# Substitutions in a nanobody against the YdaS antitoxin

The target is the YdaS antitoxin of the YdaST toxin-antitoxin system from Burkholderiaceae.

Target sequence: MDMLNHTPNPNVAEALDLLGGDSAVARLLNVRPWAISKWRKSIPPGRVLWLAEQTGWRKTPHQLCPEIYPNERDGMPLSLQLAQVPA

Starting nanobody, numbered sequentially along the chain: QVQLVESGGGMVQPGGSLRLSCAASGFTFSLSGMSWVRRAPGKGPEWVSDIYGIFSVTYYADSVKGRFTISRDNAKNTLYLQMNSLKPEDTALYYCVKQSHYDGEYFVSWGQGTQVTVSS

This is the structural model for those sequences.
């Protein structure tokens, strides 16, 4: 209910819809669908990487939350950005 | 605590096939991103393939695309790598890898590896 919130990000809605909608995502997280519907207005920062991952990175952290992930590949797993593995 | 145990490696002739398995425990397998990484003799680690999300979206390194298939069985908590048309350059120690993230940071857990040797 914060009037300082930004314009809703359509990429979040599209990500949720790719996963089957609010009820489907809620079942994955074992929460009520109402908790997920709030993401359509403002995704919790701690859920951005999870949501991106569940879409198979079809929606990137940059697309879901450019305020935290300002560059196109920010937050992407290292395997998809650069092949970087321990020795 | 995360445990990853690879199996299914061995010796095959060029053109042969192998299926690697990785038994996983200690985390919610169906929601986790998983990878195969290989290490050839005298070389650094090379990423092979990833699988992500409830739709099992897959990615492959160019060197294996069309020949290798990553898959998983969530009921058995098992990750697979089907390797066809094997070449001598596929010879390596193959690792099952779990990539996880928390509060914006990535963490990586490795299995012990299973050896694949392709030679005539």
């Amino acid at each position: 209910m914060d009037m300082l919130n930004h314009t809703p990000n359509p990429n979040v809605a599209e990500a949720l819809d790719l996963l089957g909608g609010d009820s489907a995502v809620a079942r994955l997280l074992n929460v009520r669908p109402w908790a997920i519907s709030k993401w359509r207005k403002s995704i919790p920062p701690g859920r951005v990487l999870w949501l991106a991952e569940q879409t198979g990175w079809r929606k990137t952290p940059h697309q879901l939350c450019p305020e935290i992930y300002p560059n196109e590949r920010d937050g992407m797993p290292l395997s998809l950005q650069l092949a970087q593995v321990p020795a | 605590q995360v445990q990853l145990v690879e199996s299914g490696g061995g010796m095959v002739q060029p053109g042969g096939s192998l299926r690697l398995s990785c038994a996983a425990s200690g985390f919610t397998f169906s929601l986790s991103g998983m990878s195969w990484v290989r290490r050839a003799p005298g070389k650094g680690p090379e990423w092979v393939s990833d699988i992500y999300g409830i739709f099992s979206v897959t990615y492959y390194a160019d060197s294996v695309k069309g020949r290798f298939t990553i898959s998983r069985d969530n009921a058995k908590n098992t990750l697979y790598l089907q390797m066809n048309s094997l070449k001598p350059e596929d010879t390596a120690l193959y690792y099952c890898v779990k990539q996880s993230h928390y509060d914006g940071e990535y963490f990586v857990s490795w299995g012990q590896g299973t050896q694949v040797t392709v030679s005539s």

All structures and binding outcomes here are predicted by computer, not measured.

## Ser32→Glu, Gly53→Thr and Gly104→Thr

These three nanobody residues only graze the target: Ser32 at Glu53, Gly53 at Glu53 and Gln54, and Gly104 at Leu49 and Tyr69. The mutant is predicted to bind far worse, so the starting design remains the baseline. No reliable bound structure emerges. Crowding, or repulsion between the new glutamate and target Glu53, could be responsible.

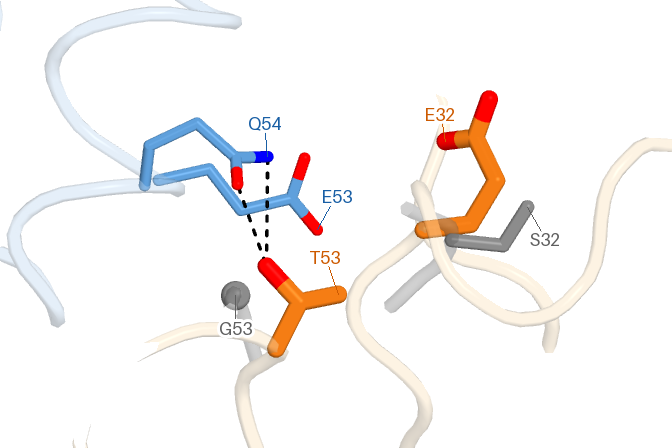
Gly53→Thr and Ser32→Glu near target Glu53 and Gln54, with old side chains gray, new ones orange and target residues blue. In every panel, a dashed line is a polar contact in that particular model; the description keeps to bonds found in a majority of the models.

## Phe55→Leu

In CDR2, Phe55 rests against target Leu19. With leucine here, the nanobody is predicted to bind better, and this mutant becomes the baseline.

Leu55 contacts both Leu18 and Leu19 of the target. Nearby, nanobody Tyr52 gains contact with target Pro77, while nanobody Ile54 leaves target Leu19 and makes a backbone hydrogen bond to target Gln54. A branched aliphatic side chain may fit these helical leucines more comfortably than a flat ring.

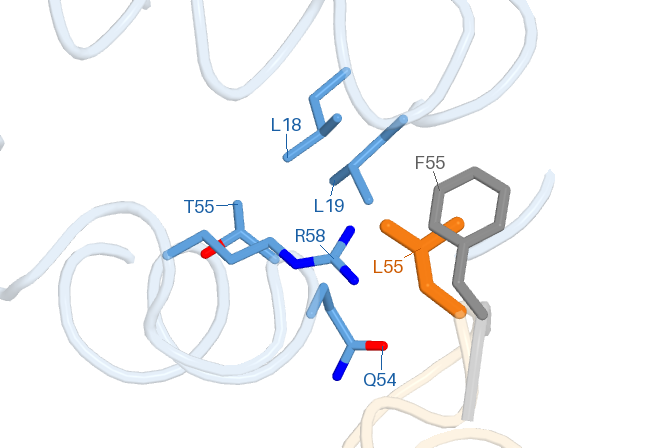
Phe55→Leu beside target Leu18, Leu19 and Gln54.

## Leu55→Phe, Val57→Phe and His101→Tyr

Leu55 touches target Leu18 and Leu19, and Val57 touches target Gly56 and Arg58. In CDR3, His101 lies against target Leu49 and Trp50 and hydrogen-bonds to Glu53. Replacing all three gives far worse predicted binding, and the baseline stands.

Phe55 keeps only target Leu19, Phe57 adds target Leu18 and Thr55, and Tyr101 meets target Leu49 and Gly75 without the hydrogen bond. Undoing the previous gain probably contributes, and the two phenylalanines may compete for space, but the effects cannot be separated.

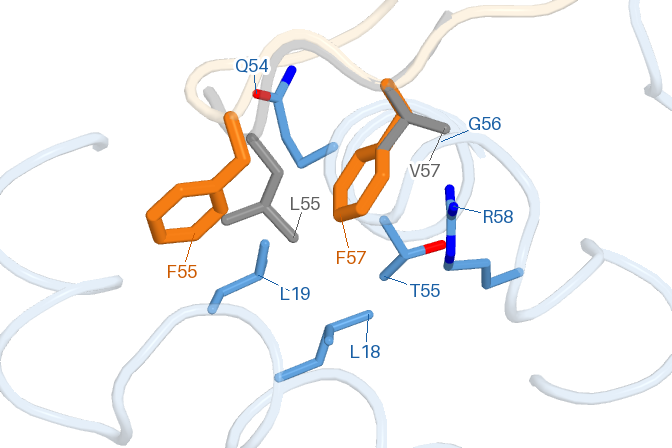
Val57→Phe and Leu55→Phe with target Leu18, Leu19, Thr55, Gly56 and Arg58.

## Gly33→Tyr and Gly53→Lys

Gly33 in CDR1 hydrogen-bonds through its backbone to target Glu53, while Gly53 in CDR2 brushes target Glu53 and Gln54. The double mutant is predicted to bind far worse and is set aside. It cannot be placed confidently on the target, perhaps because one or both glycines permit a close approach that large side chains block.

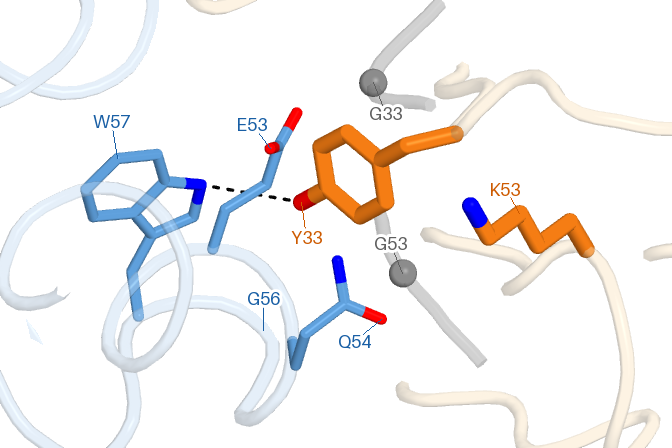
Gly33→Tyr and Gly53→Lys near target Glu53, Gln54 and Trp57.

## Val57→Leu

Val57 in CDR2 sits against the target loop residues Gly56 and Arg58. Leucine, one carbon larger, gives a nanobody predicted to bind far worse, so valine stays. There is no dependable complex whose contacts could explain the loss, though leucine's different branching may suit this site poorly.

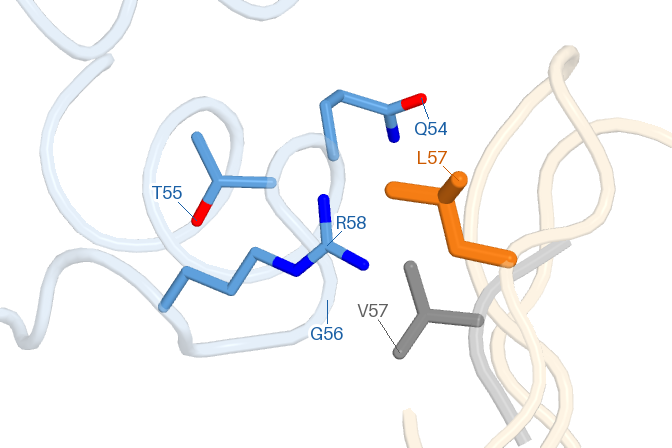
Val57→Leu beside target Thr55, Gly56 and Arg58.

## Leu31→Gly

Leu31 in CDR1 contacts target Leu28 and Gln54, and its backbone hydrogen-bonds to the latter. Without its side chain, the nanobody is predicted to bind worse, and the baseline is kept. Gly31 preserves the hydrogen bond but loses both packing contacts. Reduced burial or a more flexible loop could account for the cost.

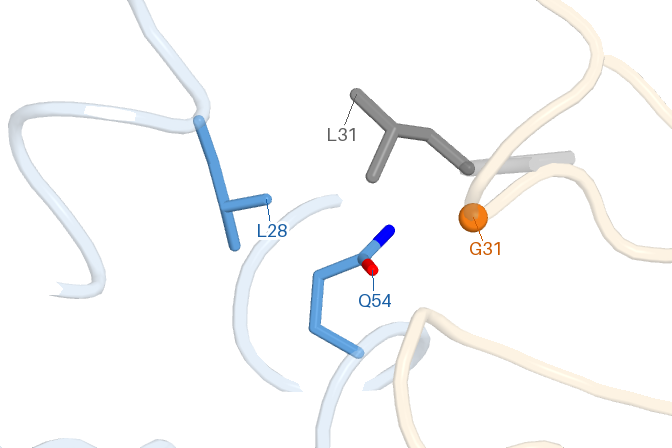
Leu31→Gly with target Leu28 and Gln54.

## Gly33→Lys

The backbone of Gly33 in CDR1 forms a hydrogen bond with target Glu53. With lysine here, the nanobody is predicted to bind far worse, and the baseline keeps its glycine. The mutant has no well-defined position on the target. Although a positive charge might be expected to suit the nearby glutamate, the backbone probably approaches too closely to leave room for a long side chain.

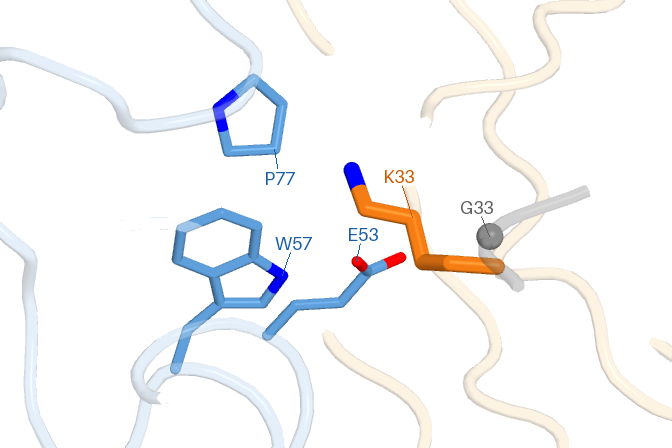
Gly33→Lys near target Glu53, Trp57 and Pro77.

## Asp50→His, Gly53→Gln and Tyr106→Ile

Asp50 in CDR2 hydrogen-bonds to target Ser79, and Gly53 skims target Glu53 and Gln54. Tyr106 in CDR3 covers target Gly75, Met76 and Pro77, bonding to the Gly75 backbone. This mutant is predicted to bind far worse and is dropped. With no trustworthy bound structure, lost hydrogen bonds and crowding are both plausible causes.

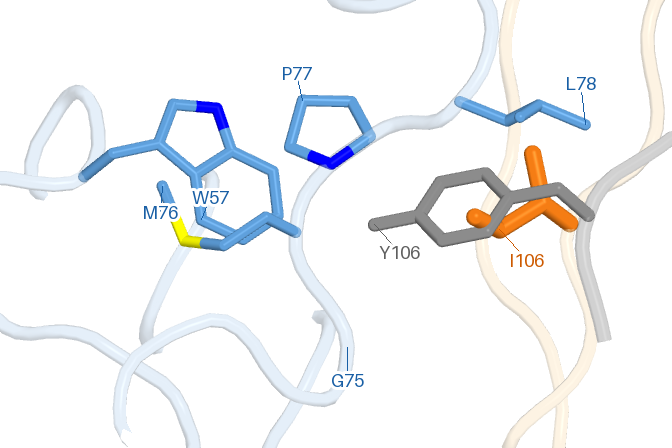
Tyr106→Ile with target Trp57, Gly75, Met76, Pro77 and Leu78.

## Leu31→Thr and Tyr106→Trp

Leu31 lies against target Leu28 and Gln54, while Tyr106 spans the target loop from Gly75 to Pro77. Substituting both yields a mutant predicted to bind better, which becomes the baseline.

Thr31 keeps only the backbone hydrogen bond to target Gln54. Trp106 reaches target Trp57 as well as Met76 and Pro77, and hydrogen-bonds to the backbones of Gly75 and Met76. The larger ring may fill the space between these loops more fully, although neither substitution is tested alone.

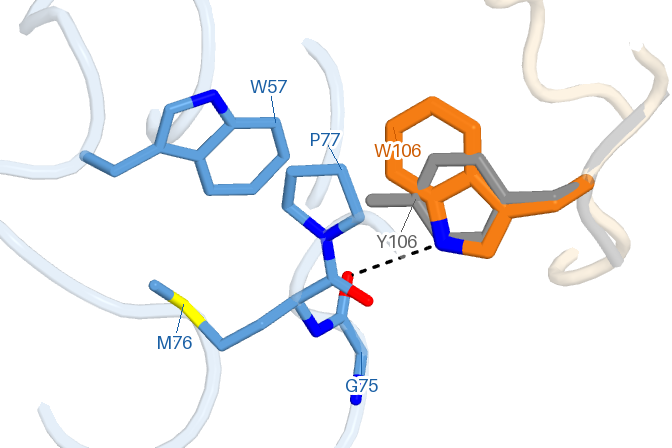
Tyr106→Trp among target Trp57, Gly75, Met76 and Pro77.

## Tyr52→Lys, His101→Tyr and Trp106→Lys

Tyr52 in CDR2 contacts target Glu53, Trp57, Pro77 and Leu80 and hydrogen-bonds to Ser79. His101 engages target Leu49, Trp50 and Glu53, and Trp106 bridges target Trp57 and the loop around Met76. Predicted binding is far worse, leaving the baseline in place. No convincing complex forms in the calculation. Flexible, charged lysines are probably poor replacements for aromatic rings on this largely nonpolar surface.

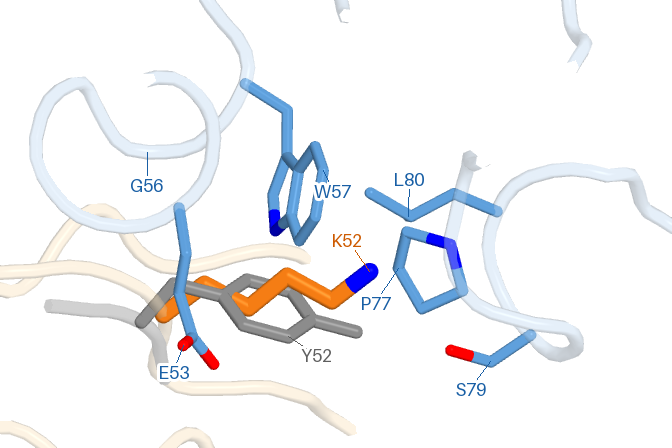
Tyr52→Lys, laid onto the baseline's pose, with target Glu53, Trp57, Pro77, Ser79 and Leu80.

## Ser56→Gly, Val57→Phe and His101→Tyr

Ser56 has no consistent target contact, Val57 touches target Gly56 and Arg58, and His101 meets target Leu49, Trp50 and Glu53. The mutant is predicted to bind better, and all three substitutions enter the baseline.

Phe57 spreads across target Leu18, Thr55, Gly56 and Arg58, whereas Tyr101 retains only target Leu49. Nanobody Gln99 gains hydrogen bonds to target Ser79 and the Leu78 backbone, and Trp106 adds contact with target Leu78. Phe57 and Tyr101 also appear in the unfavorable mutant containing Phe55, so context seems to matter: Leu55, the flexible new glycine or both may help CDR2 accommodate the ring.

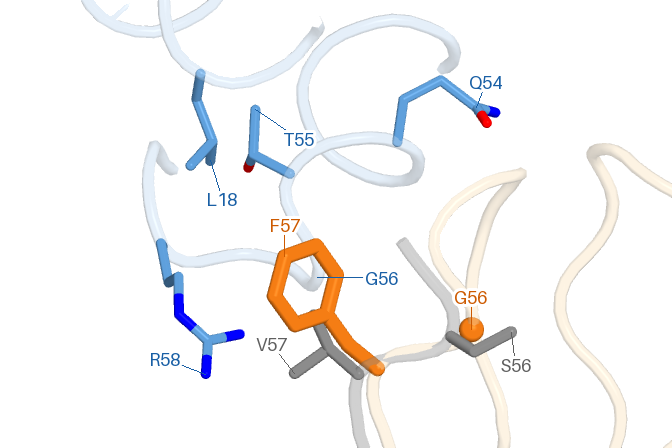
Val57→Phe and Ser56→Gly with target Leu18, Thr55, Gly56 and Arg58.

## Ser32→Tyr, Gly53→Glu and Ile54→Val

Ser32 and Gly53 both graze target Glu53, while Ile54 touches target Leu28 and makes a backbone hydrogen bond to target Gln54. Together, the substitutions give far worse predicted binding and are not retained. The bound arrangement is uncertain. Added bulk, a negative charge near target Glu53 and reduced packing from valine could each contribute.

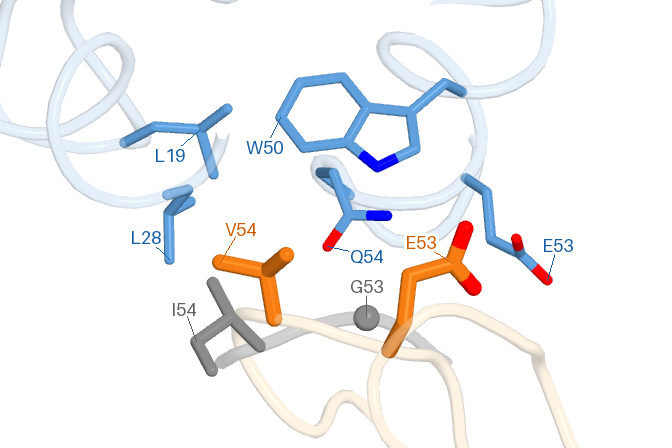
Ile54→Val and Gly53→Glu, laid onto the baseline's pose, near target Leu28, Glu53 and Gln54.

## Tyr101→His

Tyr101 rests on Leu49 in a target helix. With histidine restored, the nanobody is predicted to bind worse, so tyrosine stays. His101 touches the same leucine, without its earlier hydrogen bond to target Glu53. This isolates a preference for tyrosine in this baseline, but the contacts do not explain it.

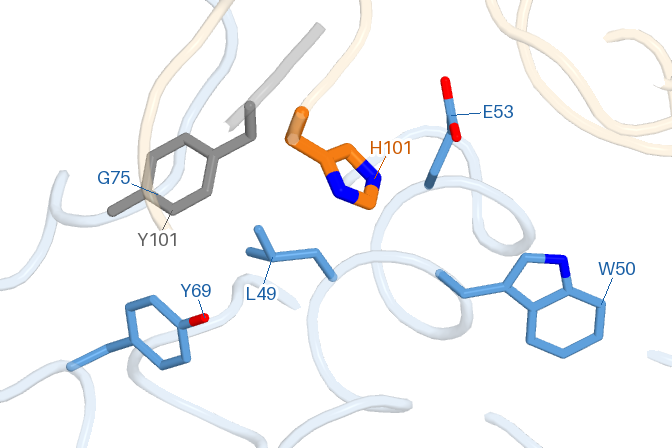
Tyr101→His beside target Leu49, Trp50 and Glu53.

## Gly53→Gln and Phe57→Gln

Gly53 lightly touches target Glu53 and Gln54, and Phe57 covers target Leu18, Thr55, Gly56 and Arg58. The mutant with two glutamines is predicted to bind far worse and is discarded. It has no reliable placement on the target. Crowding at the former glycine, loss of aromatic packing or both may be involved.

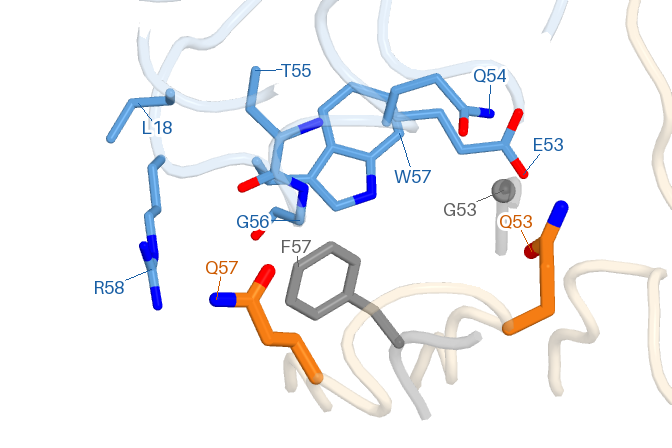
Phe57→Gln and Gly53→Gln with target Leu18, Glu53, Gln54, Gly56 and Arg58.

## Val108→Tyr

Val108 in CDR3 contacts Pro86 near the target's C terminus. Tyrosine makes predicted binding worse, and valine is kept. Tyr108 loses the proline and only brushes target Leu78, while nanobody Gln99 loses its bond to that leucine's backbone. Although Thr31 gains packing against target Gln54, the bulky ring may disturb how the target's tail lies.

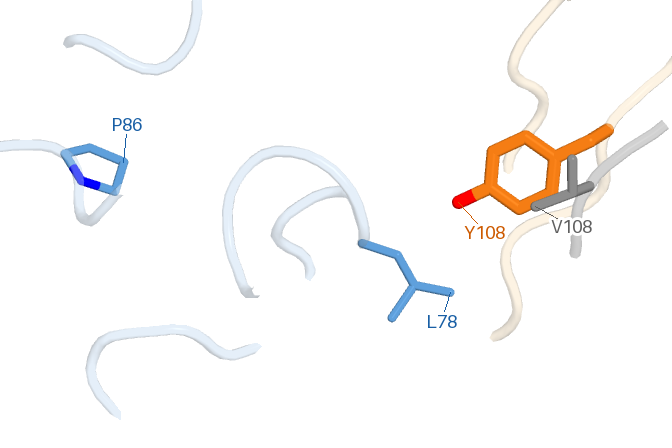
Val108→Tyr with target Leu78 and Pro86.

## Trp106→Thr

Trp106 contacts target Trp57 and the stretch from Gly75 to Leu78, hydrogen-bonding to the Gly75 and Met76 backbones. The threonine mutant is predicted to bind worse, so the baseline holds.

Thr106 makes no lasting target contact. Nanobody Tyr52 also loses target Pro77, and Gln99 loses its bonds to target Leu78 and Ser79. The tryptophan seems to position this target segment for other nanobody residues.

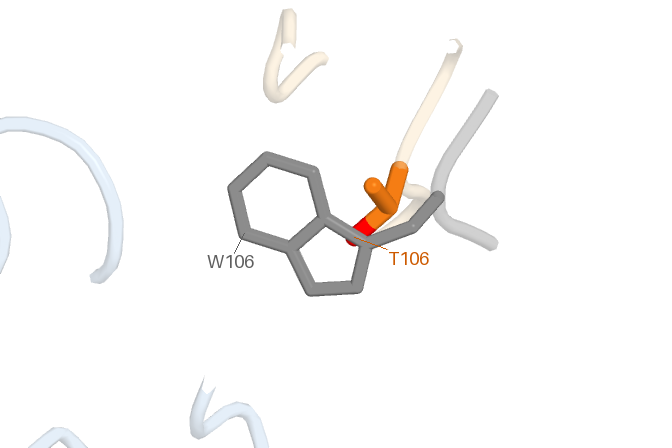
Trp106→Thr, with the baseline nanobody laid onto the new pose and no target residue close enough to draw.

## Phe57→Val, Gln99→Asn and Tyr101→His

Phe57 lies across target Leu18, Thr55, Gly56 and Arg58, Gln99 hydrogen-bonds to target Leu78 and Ser79, and Tyr101 touches target Leu49. This combination is predicted to bind worse and is not carried forward.

Val57 keeps only target Gly56, and Asn99 merely grazes target Glu53, probably being too short for glutamine's bonds. His101 regains target Trp50 and the Glu53 hydrogen bond, apparently without making up the difference.

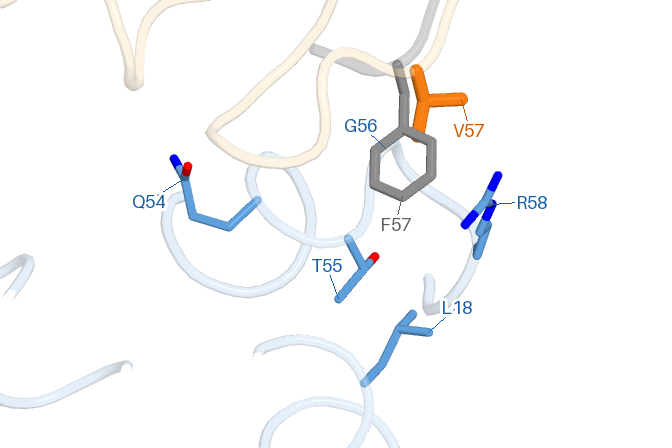
Phe57→Val beside target Leu18, Thr55, Gly56 and Arg58.

## Ser35→Gly

Ser35 in CDR1 makes marginal contact with target Ser79. The mutant is predicted to bind about as well as the baseline, which is retained. Gly35 has no consistent target contact, suggesting that the serine hydroxyl contributes little.

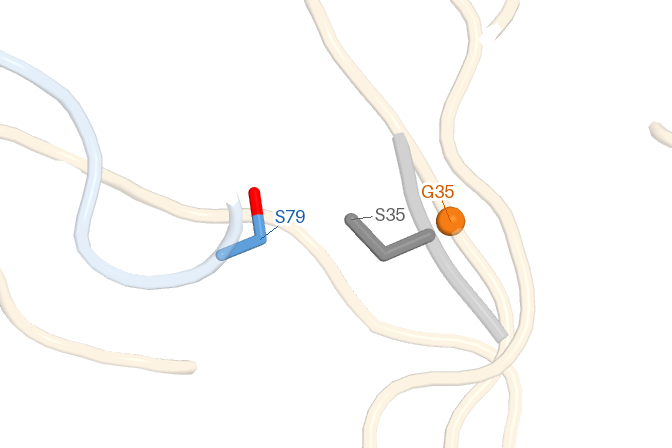
Ser35→Gly near target Ser79.

## Asp50→Asn and Trp106→Tyr

Asp50 hydrogen-bonds to target Ser79, and Trp106 covers target Trp57 and Gly75 through Leu78. Changing both produces a nanobody predicted to bind far worse, and neither substitution is kept.

Asn50 scarcely reaches target Ser79. Tyr106 retains packing against target Met76 and Pro77 and the Gly75 backbone bond, but loses Trp57, Leu78 and the Met76 bond. Two conservative substitutions may be costly together because both loosen the hold on one target segment.

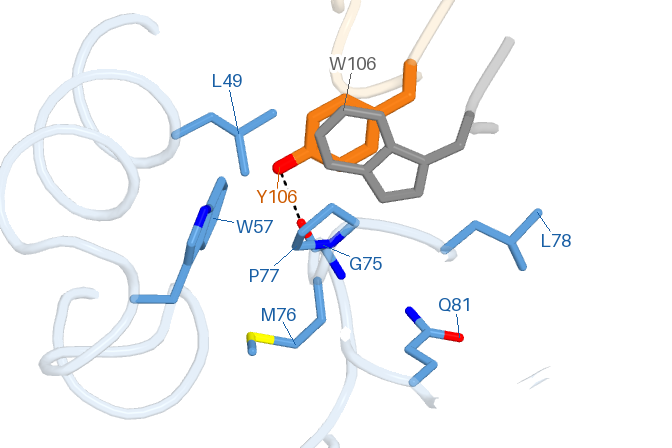
Trp106→Tyr among target Trp57, Gly75, Met76, Pro77 and Leu78.

## The best design

The best design carries Leu31→Thr, Phe55→Leu, Ser56→Gly, Val57→Phe, His101→Tyr and Tyr106→Trp, and is predicted to bind far better than the starting nanobody. Its interface is modelled with confidence.

Final sequence: QVQLVESGGGMVQPGGSLRLSCAASGFTFSTSGMSWVRRAPGKGPEWVSDIYGILGFTYYADSVKGRFTISRDNAKNTLYLQMNSLKPEDTALYYCVKQSYYDGEWFVSWGQGTQVTVSS

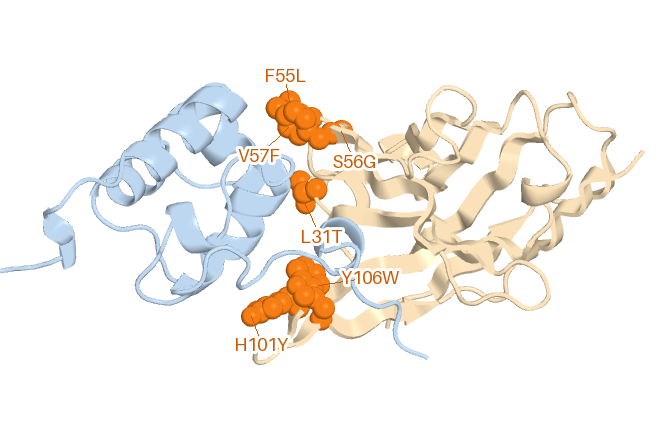
The final complex, with the target pale blue, the nanobody pale orange and side chains that differ from the start as orange spheres.

## What this target wants from a binder

The predictions favor aromatic packing and hydrogen bonds around target Trp57 and the segment from Gly75 to Leu80. Nanobody Trp106 and Tyr52 supply the rings, while Asp50, Tyr52 and Gln99 bond to target Ser79. Against the target's helical leucines, the predictions favor leucine at nanobody position 55, tyrosine at 101, and phenylalanine at 57 when accompanied by nanobody Leu55 and Gly56. Compact Val108 suits target Pro86, with framework residues Pro45, Trp47 and Trp110 meeting target Val85.

Near target Glu53 and Gln54, the predictions favor keeping nanobody Gly33 and probably Gly53, although the latter is never changed alone. They argue against glycine at nanobody position 31, leucine at 57, a bulky ring at 108, and small or charged replacements for the central aromatic residues.